# Side-chain changes in a minibinder against a STAS/SEC14 domain protein

The target is a STAS/SEC14 domain-containing protein from a Deltaproteobacteria bacterium.

Target sequence: MPVSFIEHQGQRILLLDFARIRDPQIVLREIEEARKFIAQQPRRKELLTLADVSKLRFNDDVLKAFRELTKHDEPYEKAAAVFGLTTLGAVAFRANNFMTGGRLKGFEKKDDALKWLLEQAAAKS

Starting binder sequence: MTLMEIFDEIAYYVRRIKNPKKKAEVKRHIKAFIRIMQDPEKHTEESAREMLQGILALAKKYN

Here is the predicted structure of the unmutated complex.
Amino acid sequence: MPVSFIEHQGQRILLLDFARIRDPQIVLREIEEARKFIAQQPRRKELLTLADVSKLRFNDDVLKAFRELTKHDEPYEKAAAVFGLTTLGAVAFRANNFMTGGRLKGFEKKDDALKWLLEQAAAKS
Amino acid sequence: MTLMEIFDEIAYYVRRIKNPKKKAEVKRHIKAFIRIMQDPEKHTEESAREMLQGILALAKKYN
Repeated sequence: MPVSFIEHQGQRILLLDFARIRDPQIVLREIEEARKFIAQQPRRKELLTLADVSKLRFNDDVLKAFRELTKHDEPYEKAAAVFGLTTLGAVAFRANNFMTGGRLKGFEKKDDALKWLLEQAAAKS
Repeated sequence: MTLMEIFDEIAYYVRRIKNPKKKAEVKRHIKAFIRIMQDPEKHTEESAREMLQGILALAKKYN
């Protein structure tokens, strides 16, 4: 399944695995599966989510679908991170979130994304 | 400074621009940067740095 809980340093993290998918239709289906899974979770802003987009092939439809998923997930998530971006992709991702008010943080490396999520988990609500 | 650090400084100064026309001008440059980066194969880290440093200088000027 492209969606699973993992445990990292005592924290449950929801992993969305989109890595290495080259066919946009497969990515769109997996985004819908992630949406359905998250819709079954408590709507309490408690999820820590981590999306792997390493070597993912994007097009405009995929980008739109990710934006829609991000909006759908907002009431479920305490924090959300994406990793597997290129250096230029990561800064463009950060700029886009600034312009749109997005909560998602983009990273190149998984370890940096996980570290950030643990910091969010420890932060006072 | 990393590209991410440069952008974080841009964001800091843009939030603090008081003149709404000047704030919108800097935001248009940020939008242009985002659009240009949709073709990452055409750009280097150095060309991205130069674009971001130009935006940062403008954001600082307008504070």

All structures and binding effects described here are computed, and none is measured.

1. Relative to the starting binder, which is the first reference, threonine in place of Met4 with lysine in place of Ala57 seems to leave predicted complex formation unaffected. In the first helix, Thr4 meets the same target residues as methionine: Ala90, Val91 and Arg94. Position 57, in the third helix, has no lasting contact either way. The reference stays.

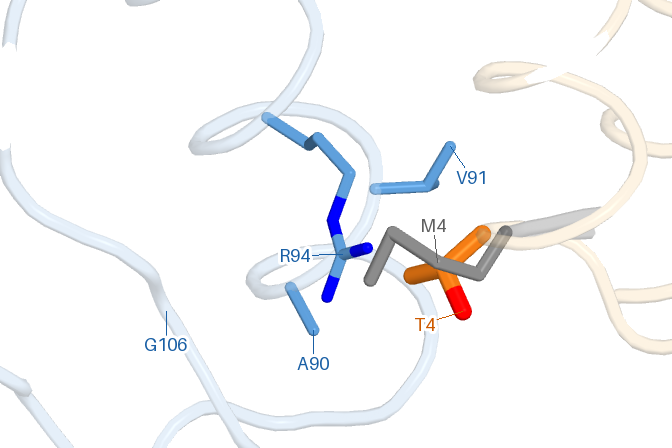
Threonine in place of Met4 near target Ala90, Val91 and Arg94, with the old side chain gray, the new one orange and target residues blue. Here and below, any dashes link polar atoms that lie close in one sampled model; the discussion ignores those that don't recur across predictions.

2. With asparagine in place of Phe7 and threonine in place of Val14, the binder is predicted to hold the target more loosely than the reference does. Phe7 lies against target Arg94, Ala95 and Phe98, whereas Asn7 only hydrogen-bonds to the backbone of target Val91. Thr14 still touches target Phe98, so the lost ring is the likelier cause.

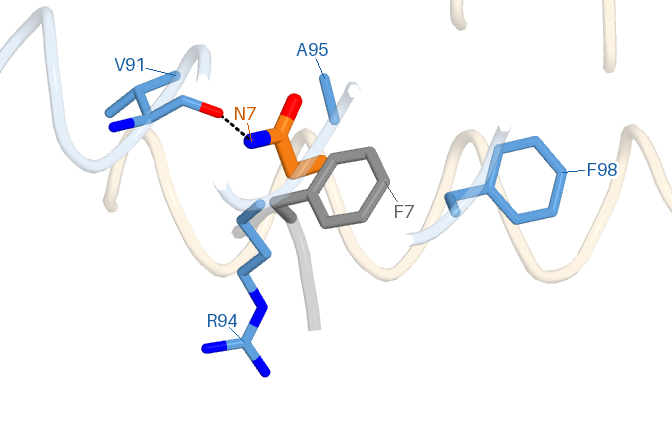
Asparagine in place of Phe7, with target Val91, Arg94, Ala95 and Phe98.

3. The mutant with tyrosine in place of Leu3 and threonine in place of Ile30 is set against the reference, and its predicted binding is far inferior. No reliable complex emerges. In the reference, Leu3 touches target Val91, and Ile30, in the second helix, touches target Phe98 and Met99. Added polarity at either greasy site could be responsible.

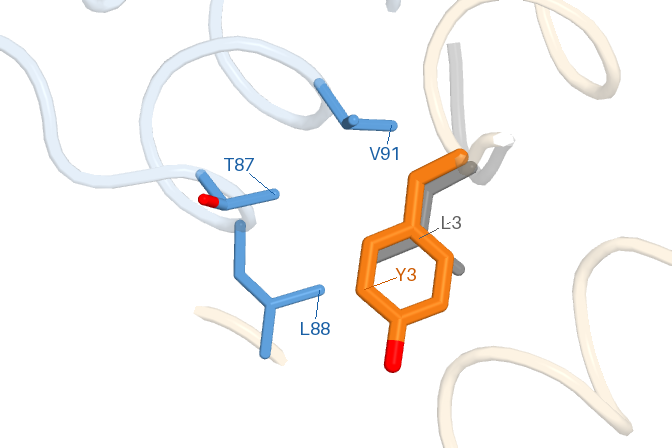
Tyrosine in place of Leu3, with target Thr87, Leu88 and Val91.

4. For phenylalanine in place of Leu3 and arginine in place of Ile34, predicted binding goes down sharply, and the binder's placement is uncertain. Ile34 sits against target Ala95 and Asn96, where a long, charged side chain may fit poorly. The ring at position 3 might also crowd target Val91.

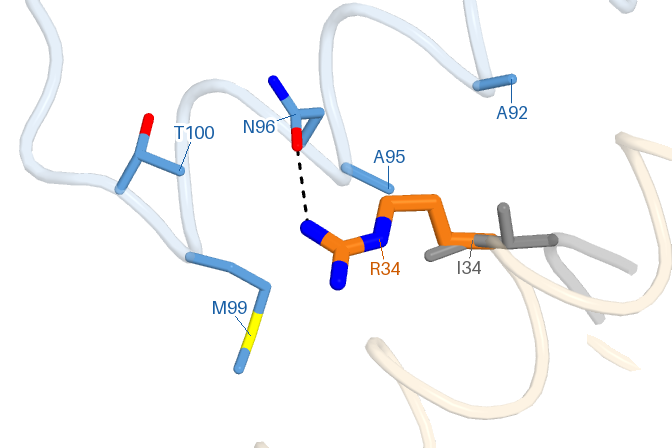
Arginine in place of Ile34, with target Ala92, Ala95, Asn96 and Met99.

5. Lysine in place of Asp8 with glutamate in place of Ile30 seems, in the model, to strongly disfavor complex formation, leaving no dependable pose. The first change puts a like charge where Asp8 forms a salt bridge with target Arg94. The second brings a charge toward nonpolar target Phe98 and Met99. Either could be costly.

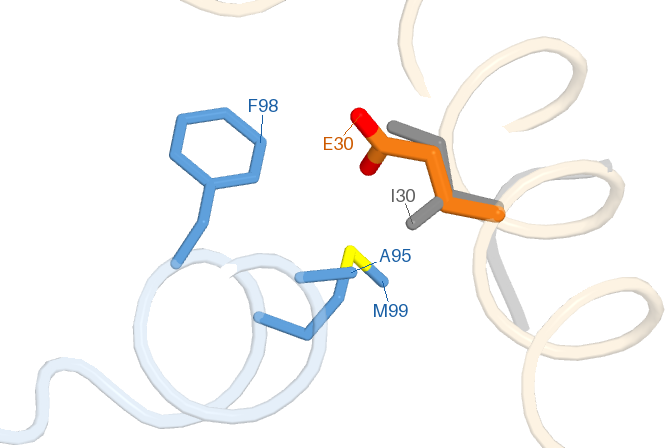
Glutamate in place of Ile30, laid onto the earlier design's pose, with target Ala95, Phe98 and Met99.

6. With tryptophan in place of both Phe7 and Asp8, the binder is expected to hold on about as tightly as the reference, which stays. Trp7 keeps the old ring's contacts and adds target Val91, while Trp8 gives up the salt bridge and finds no stable partner. The bridge therefore appears dispensable here, although new contacts, including some with target Leu88, may offset its loss.

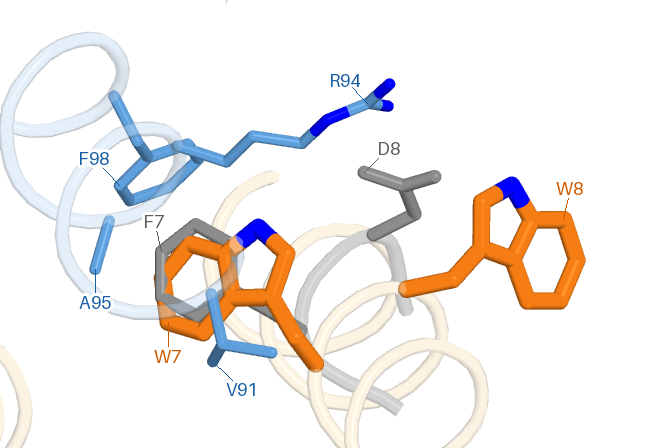
Tryptophan in place of Phe7 and Asp8, with target Val91, Arg94, Ala95 and Phe98.

7. Phenylalanine in place of Pro40 with glutamine in place of Glu45 gives computed binding far inferior to that of the reference. The loop proline grazes target Leu88, but Phe40 makes no persistent contact. Gln45, in the third helix, touches target Thr87 and Leu88 but lacks glutamate's hydrogen bond to Thr87. Binder Met37 also leaves target Leu88, and these losses may add up.

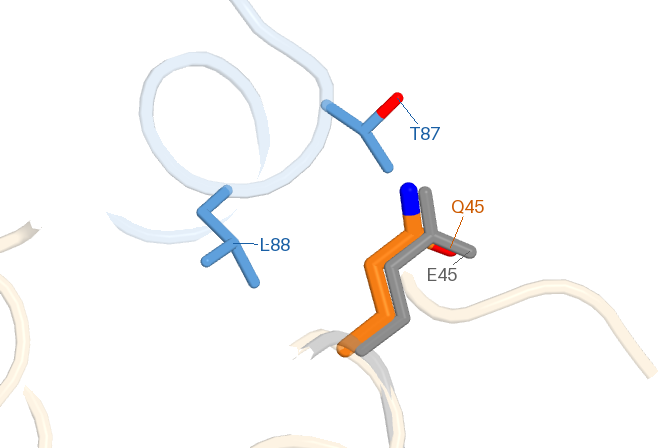
Glutamine in place of Glu45, with target Thr87 and Leu88.

8. For arginine in place of Lys31 and tyrosine in place of Phe33, predicted binding stays put, as does the reference. Arg31 only brushes target Met99, against which the lysine rests. Tyr33 preserves the contact with target Val91, suggesting that this site can accept a hydroxyl on its ring.

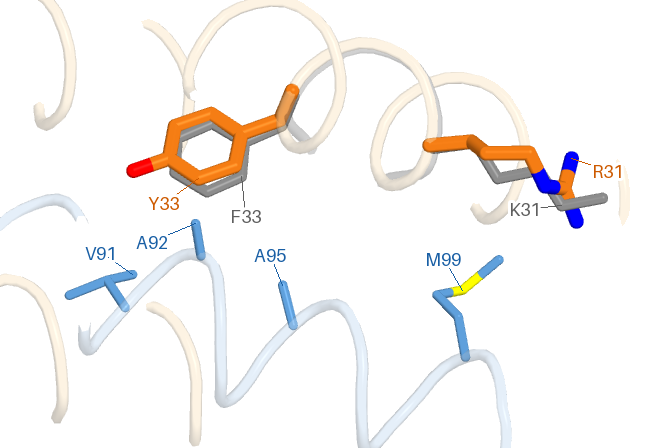
Tyrosine in place of Phe33 and arginine in place of Lys31, with target Val91, Ala92, Ala95 and Met99.

9. Relative to the reference, valine in place of Phe7 with phenylalanine in place of Ala48 seems to disfavor modelled complex formation. Val7 retains target Arg94 and Ala95 but no longer reaches Phe98. Phe48 leans on target Leu88, which alanine scarcely touches, and binder Asp8 gains a salt bridge to target Lys105. These gains apparently fail to replace the ring at position 7.

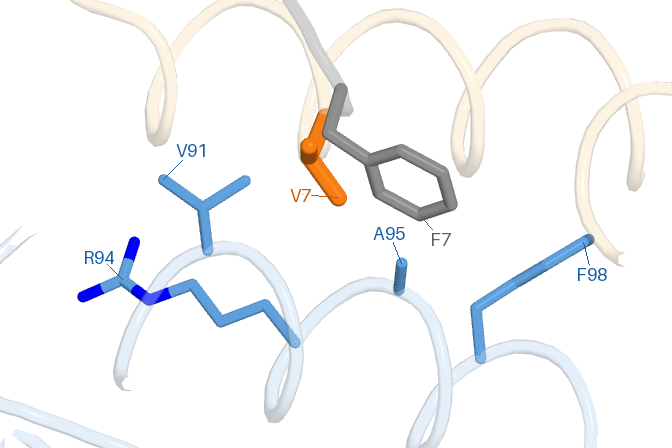
Valine in place of Phe7, with target Val91, Arg94, Ala95 and Phe98.

10. With lysine in place of Leu3 and tyrosine in place of Phe7, the binder is predicted to hold on far more loosely, with no trustworthy placement. Lysine brings charge to the contact with target Val91, and tyrosine adds a hydroxyl near target Ala95 and Phe98. The earlier tolerance of tryptophan argues against bulk alone as the problem at position 7.

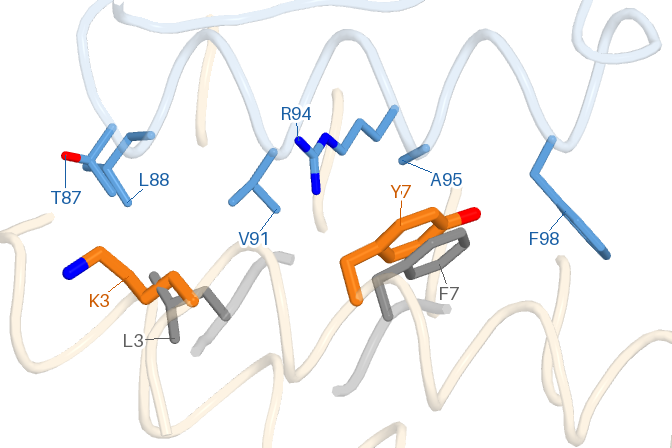
Tyrosine in place of Phe7 and lysine in place of Leu3, with target Leu88, Val91, Arg94, Ala95 and Phe98.

11. The mutant with phenylalanine in place of Ile34 and glutamine in place of Met37 proves far inferior to the reference in predicted binding. Its position on the target is unresolved. A rigid ring may crowd target Ala95 and Asn96, while a polar amide may poorly replace methionine against target Leu88 and Ala92.

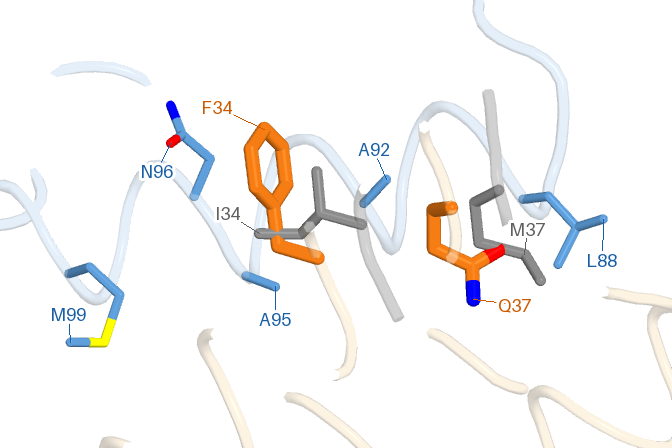
Phenylalanine in place of Ile34 and glutamine in place of Met37, with target Leu88, Ala92, Ala95 and Asn96.

12. For leucine in place of Ala11 and tryptophan in place of Ile30, expected binding falls steeply, and no convincing complex forms. Both original residues touch target Phe98. Both replacements are hydrophobic but larger, so crowding is a plausible explanation.

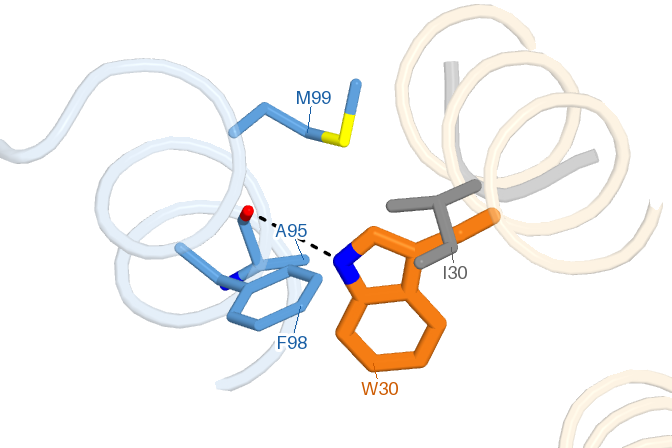
Tryptophan in place of Ile30, with target Ala95, Phe98 and Met99.

13. Phenylalanine in place of Gln38 with glutamate in place of Pro40 seems to favor predicted complex formation. Gln38, in the second helix, has no regular partner, whereas Phe38 settles against target Phe58, Leu63 and Ala92. Glu40 forms a salt bridge with target Arg22, and binder His43 and Ala48 now rest on target Leu88. The added hydrophobic surface and the charge pair may both help. This mutant becomes the reference.

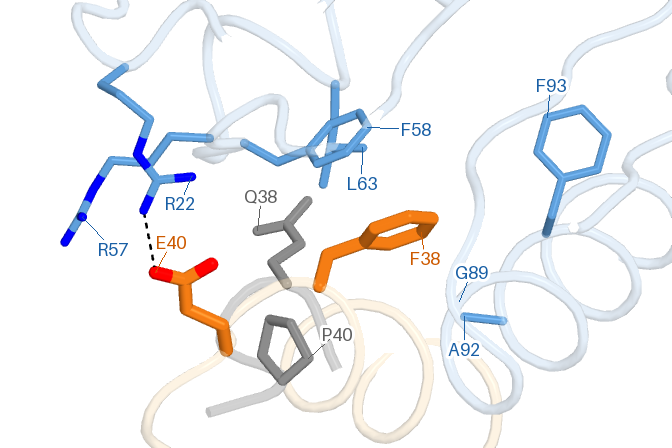
Phenylalanine in place of Gln38 and glutamate in place of Pro40, with the old binder laid onto the new pose beside target Arg22, Phe58, Leu63 and Ala92.

14. With phenylalanine in place of Glu40 and alanine in place of Glu41, the binder's predicted hold is looser than that of the reference. The two loop glutamates pair with target Arg22 and Arg57, respectively, and neither replacement keeps a stable contact. Acidic side chains apparently suit this positively charged edge.

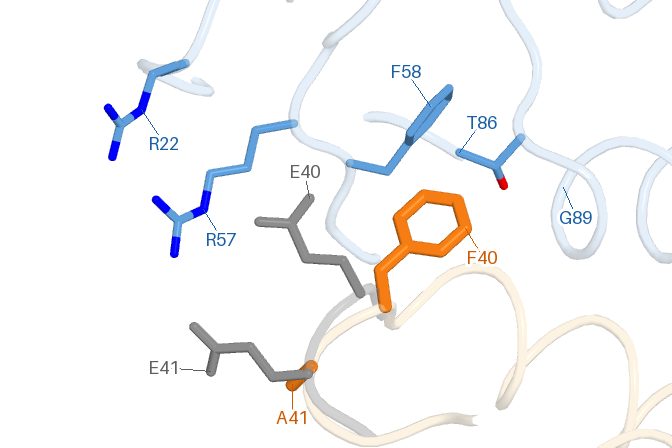
Phenylalanine in place of Glu40 and alanine in place of Glu41, with target Arg22, Arg57 and Phe58.

15. The mutant with asparagine in place of Met4 and tryptophan in place of Ala11 is set against the reference, and its computed binding is superior. Asn4 gives up target Ala90 and Val91 but keeps Arg94, adding a backbone hydrogen bond with it. Trp11 spans target Phe98 and Met99, where alanine reaches only Phe98, while binder Val14 and Arg15 lose their contacts with that ring. Broad aromatic cover plausibly helps, although the two changes cannot be separated. Both pass into the new reference.

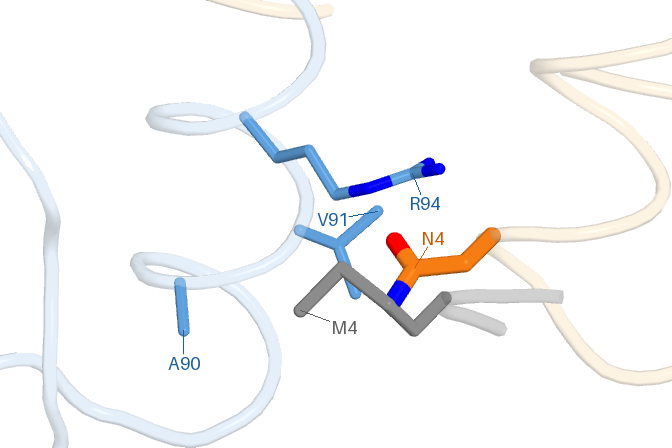
Asparagine in place of Met4, with target Ala90, Val91 and Arg94.

16. For threonine in place of both Asn4 and Ile34, predicted binding drops greatly, with no credible pose. Threonine at position 4 is tolerated in the first mutant, so suspicion falls on the smaller, more polar Thr34 facing target Ala95 and Asn96. Loss of the hydrogen bond to target Arg94 could also contribute.

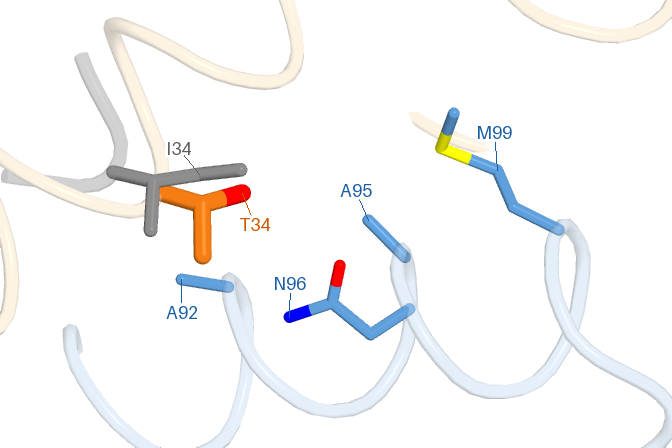
Threonine in place of Ile34, with target Ala92, Ala95, Asn96 and Met99.

17. Relative to the reference, glycine in place of Ala32 with alanine in place of Ile36 seems to favor computed complex formation. Neither second-helix position keeps contact with the target before or after, so direct contacts do not explain the result. The helix may settle differently, since binder Ile34 gains target Ala92 and binder Arg35 gains target Leu63, while binder Phe38 loses target Phe93. This mutant becomes the reference.

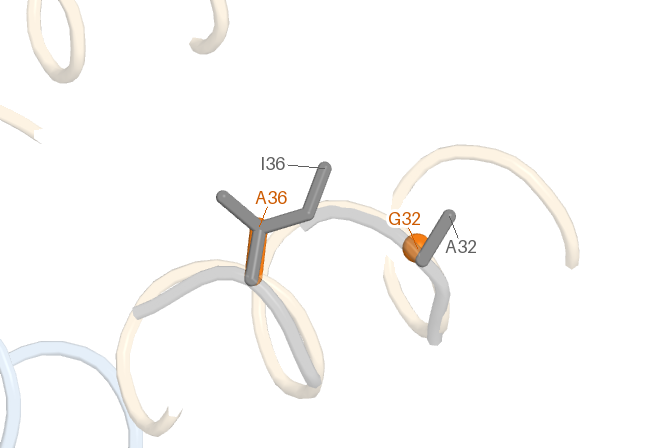
Glycine in place of Ala32 and alanine in place of Ile36, with no target residue close enough to be drawn.

18. With leucine in place of Ile30 and histidine in place of Phe33, the binder is predicted to hold on far more loosely than the reference. Leu30 still meets target Met99, but the smaller, more polar His33 loses target Val91, making it the likelier cause. Binder Trp11 also loses target Phe98, so the disturbance appears to spread.

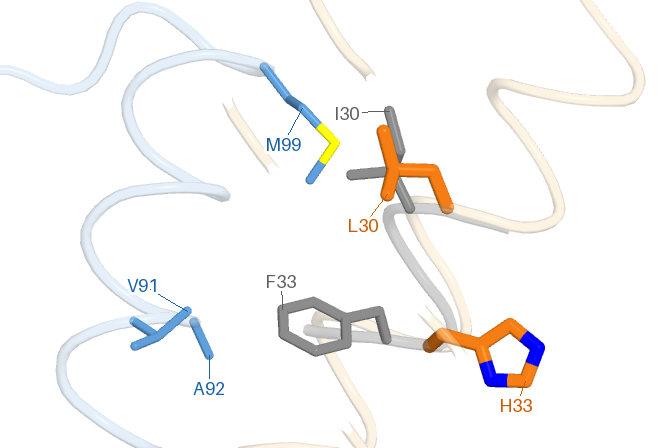
Leucine in place of Ile30 and histidine in place of Phe33, with target Val91, Ala92 and Met99.

The best design overall is mutant 17, which carries Asn4, Trp11, Gly32, Ala36, Phe38 and Glu40. Its predicted binding is far better than that of the starting binder, and its interface is modelled with confidence.

Final binder sequence: MTLNEIFDEIWYYVRRIKNPKKKAEVKRHIKGFIRAMFDEEKHTEESAREMLQGILALAKKYN

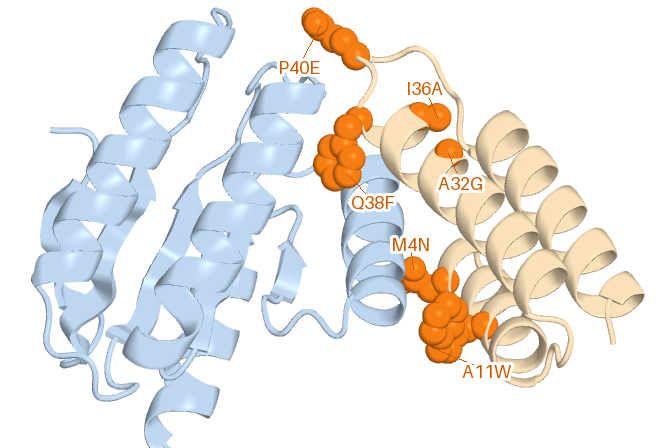
The whole final complex, with the target pale blue, the binder pale orange and side chains that differ from the start as orange spheres.

The predictions favor a binder that covers the target's helical surface from Leu88 to Met99 with well-fitted hydrophobic side chains. On the binder, this means large rings at positions 7 and 11 over target Phe98, phenylalanine or tyrosine at 33 against target Val91, and the original Leu3, Ile30, Ile34 and Met37. Phenylalanine at 38 extends the cover to target Phe58 and Leu85.

Around this core, the predictions favor polar partners: binder Glu40 for target Arg22, Asn4 and the seemingly replaceable Asp8 for target Arg94, and Arg35, which pairs with target Asp60 in the final model. Binder Glu41 and Glu45 seem worth keeping, and small residues are favored at 32 and 36.

The changes to avoid are a small side chain at binder position 7, phenylalanine at 40, histidine at 33, and charge, polarity or extra bulk at 3, 30 and 34. Because every mutant carries two changes, each preference for a single position remains an inference.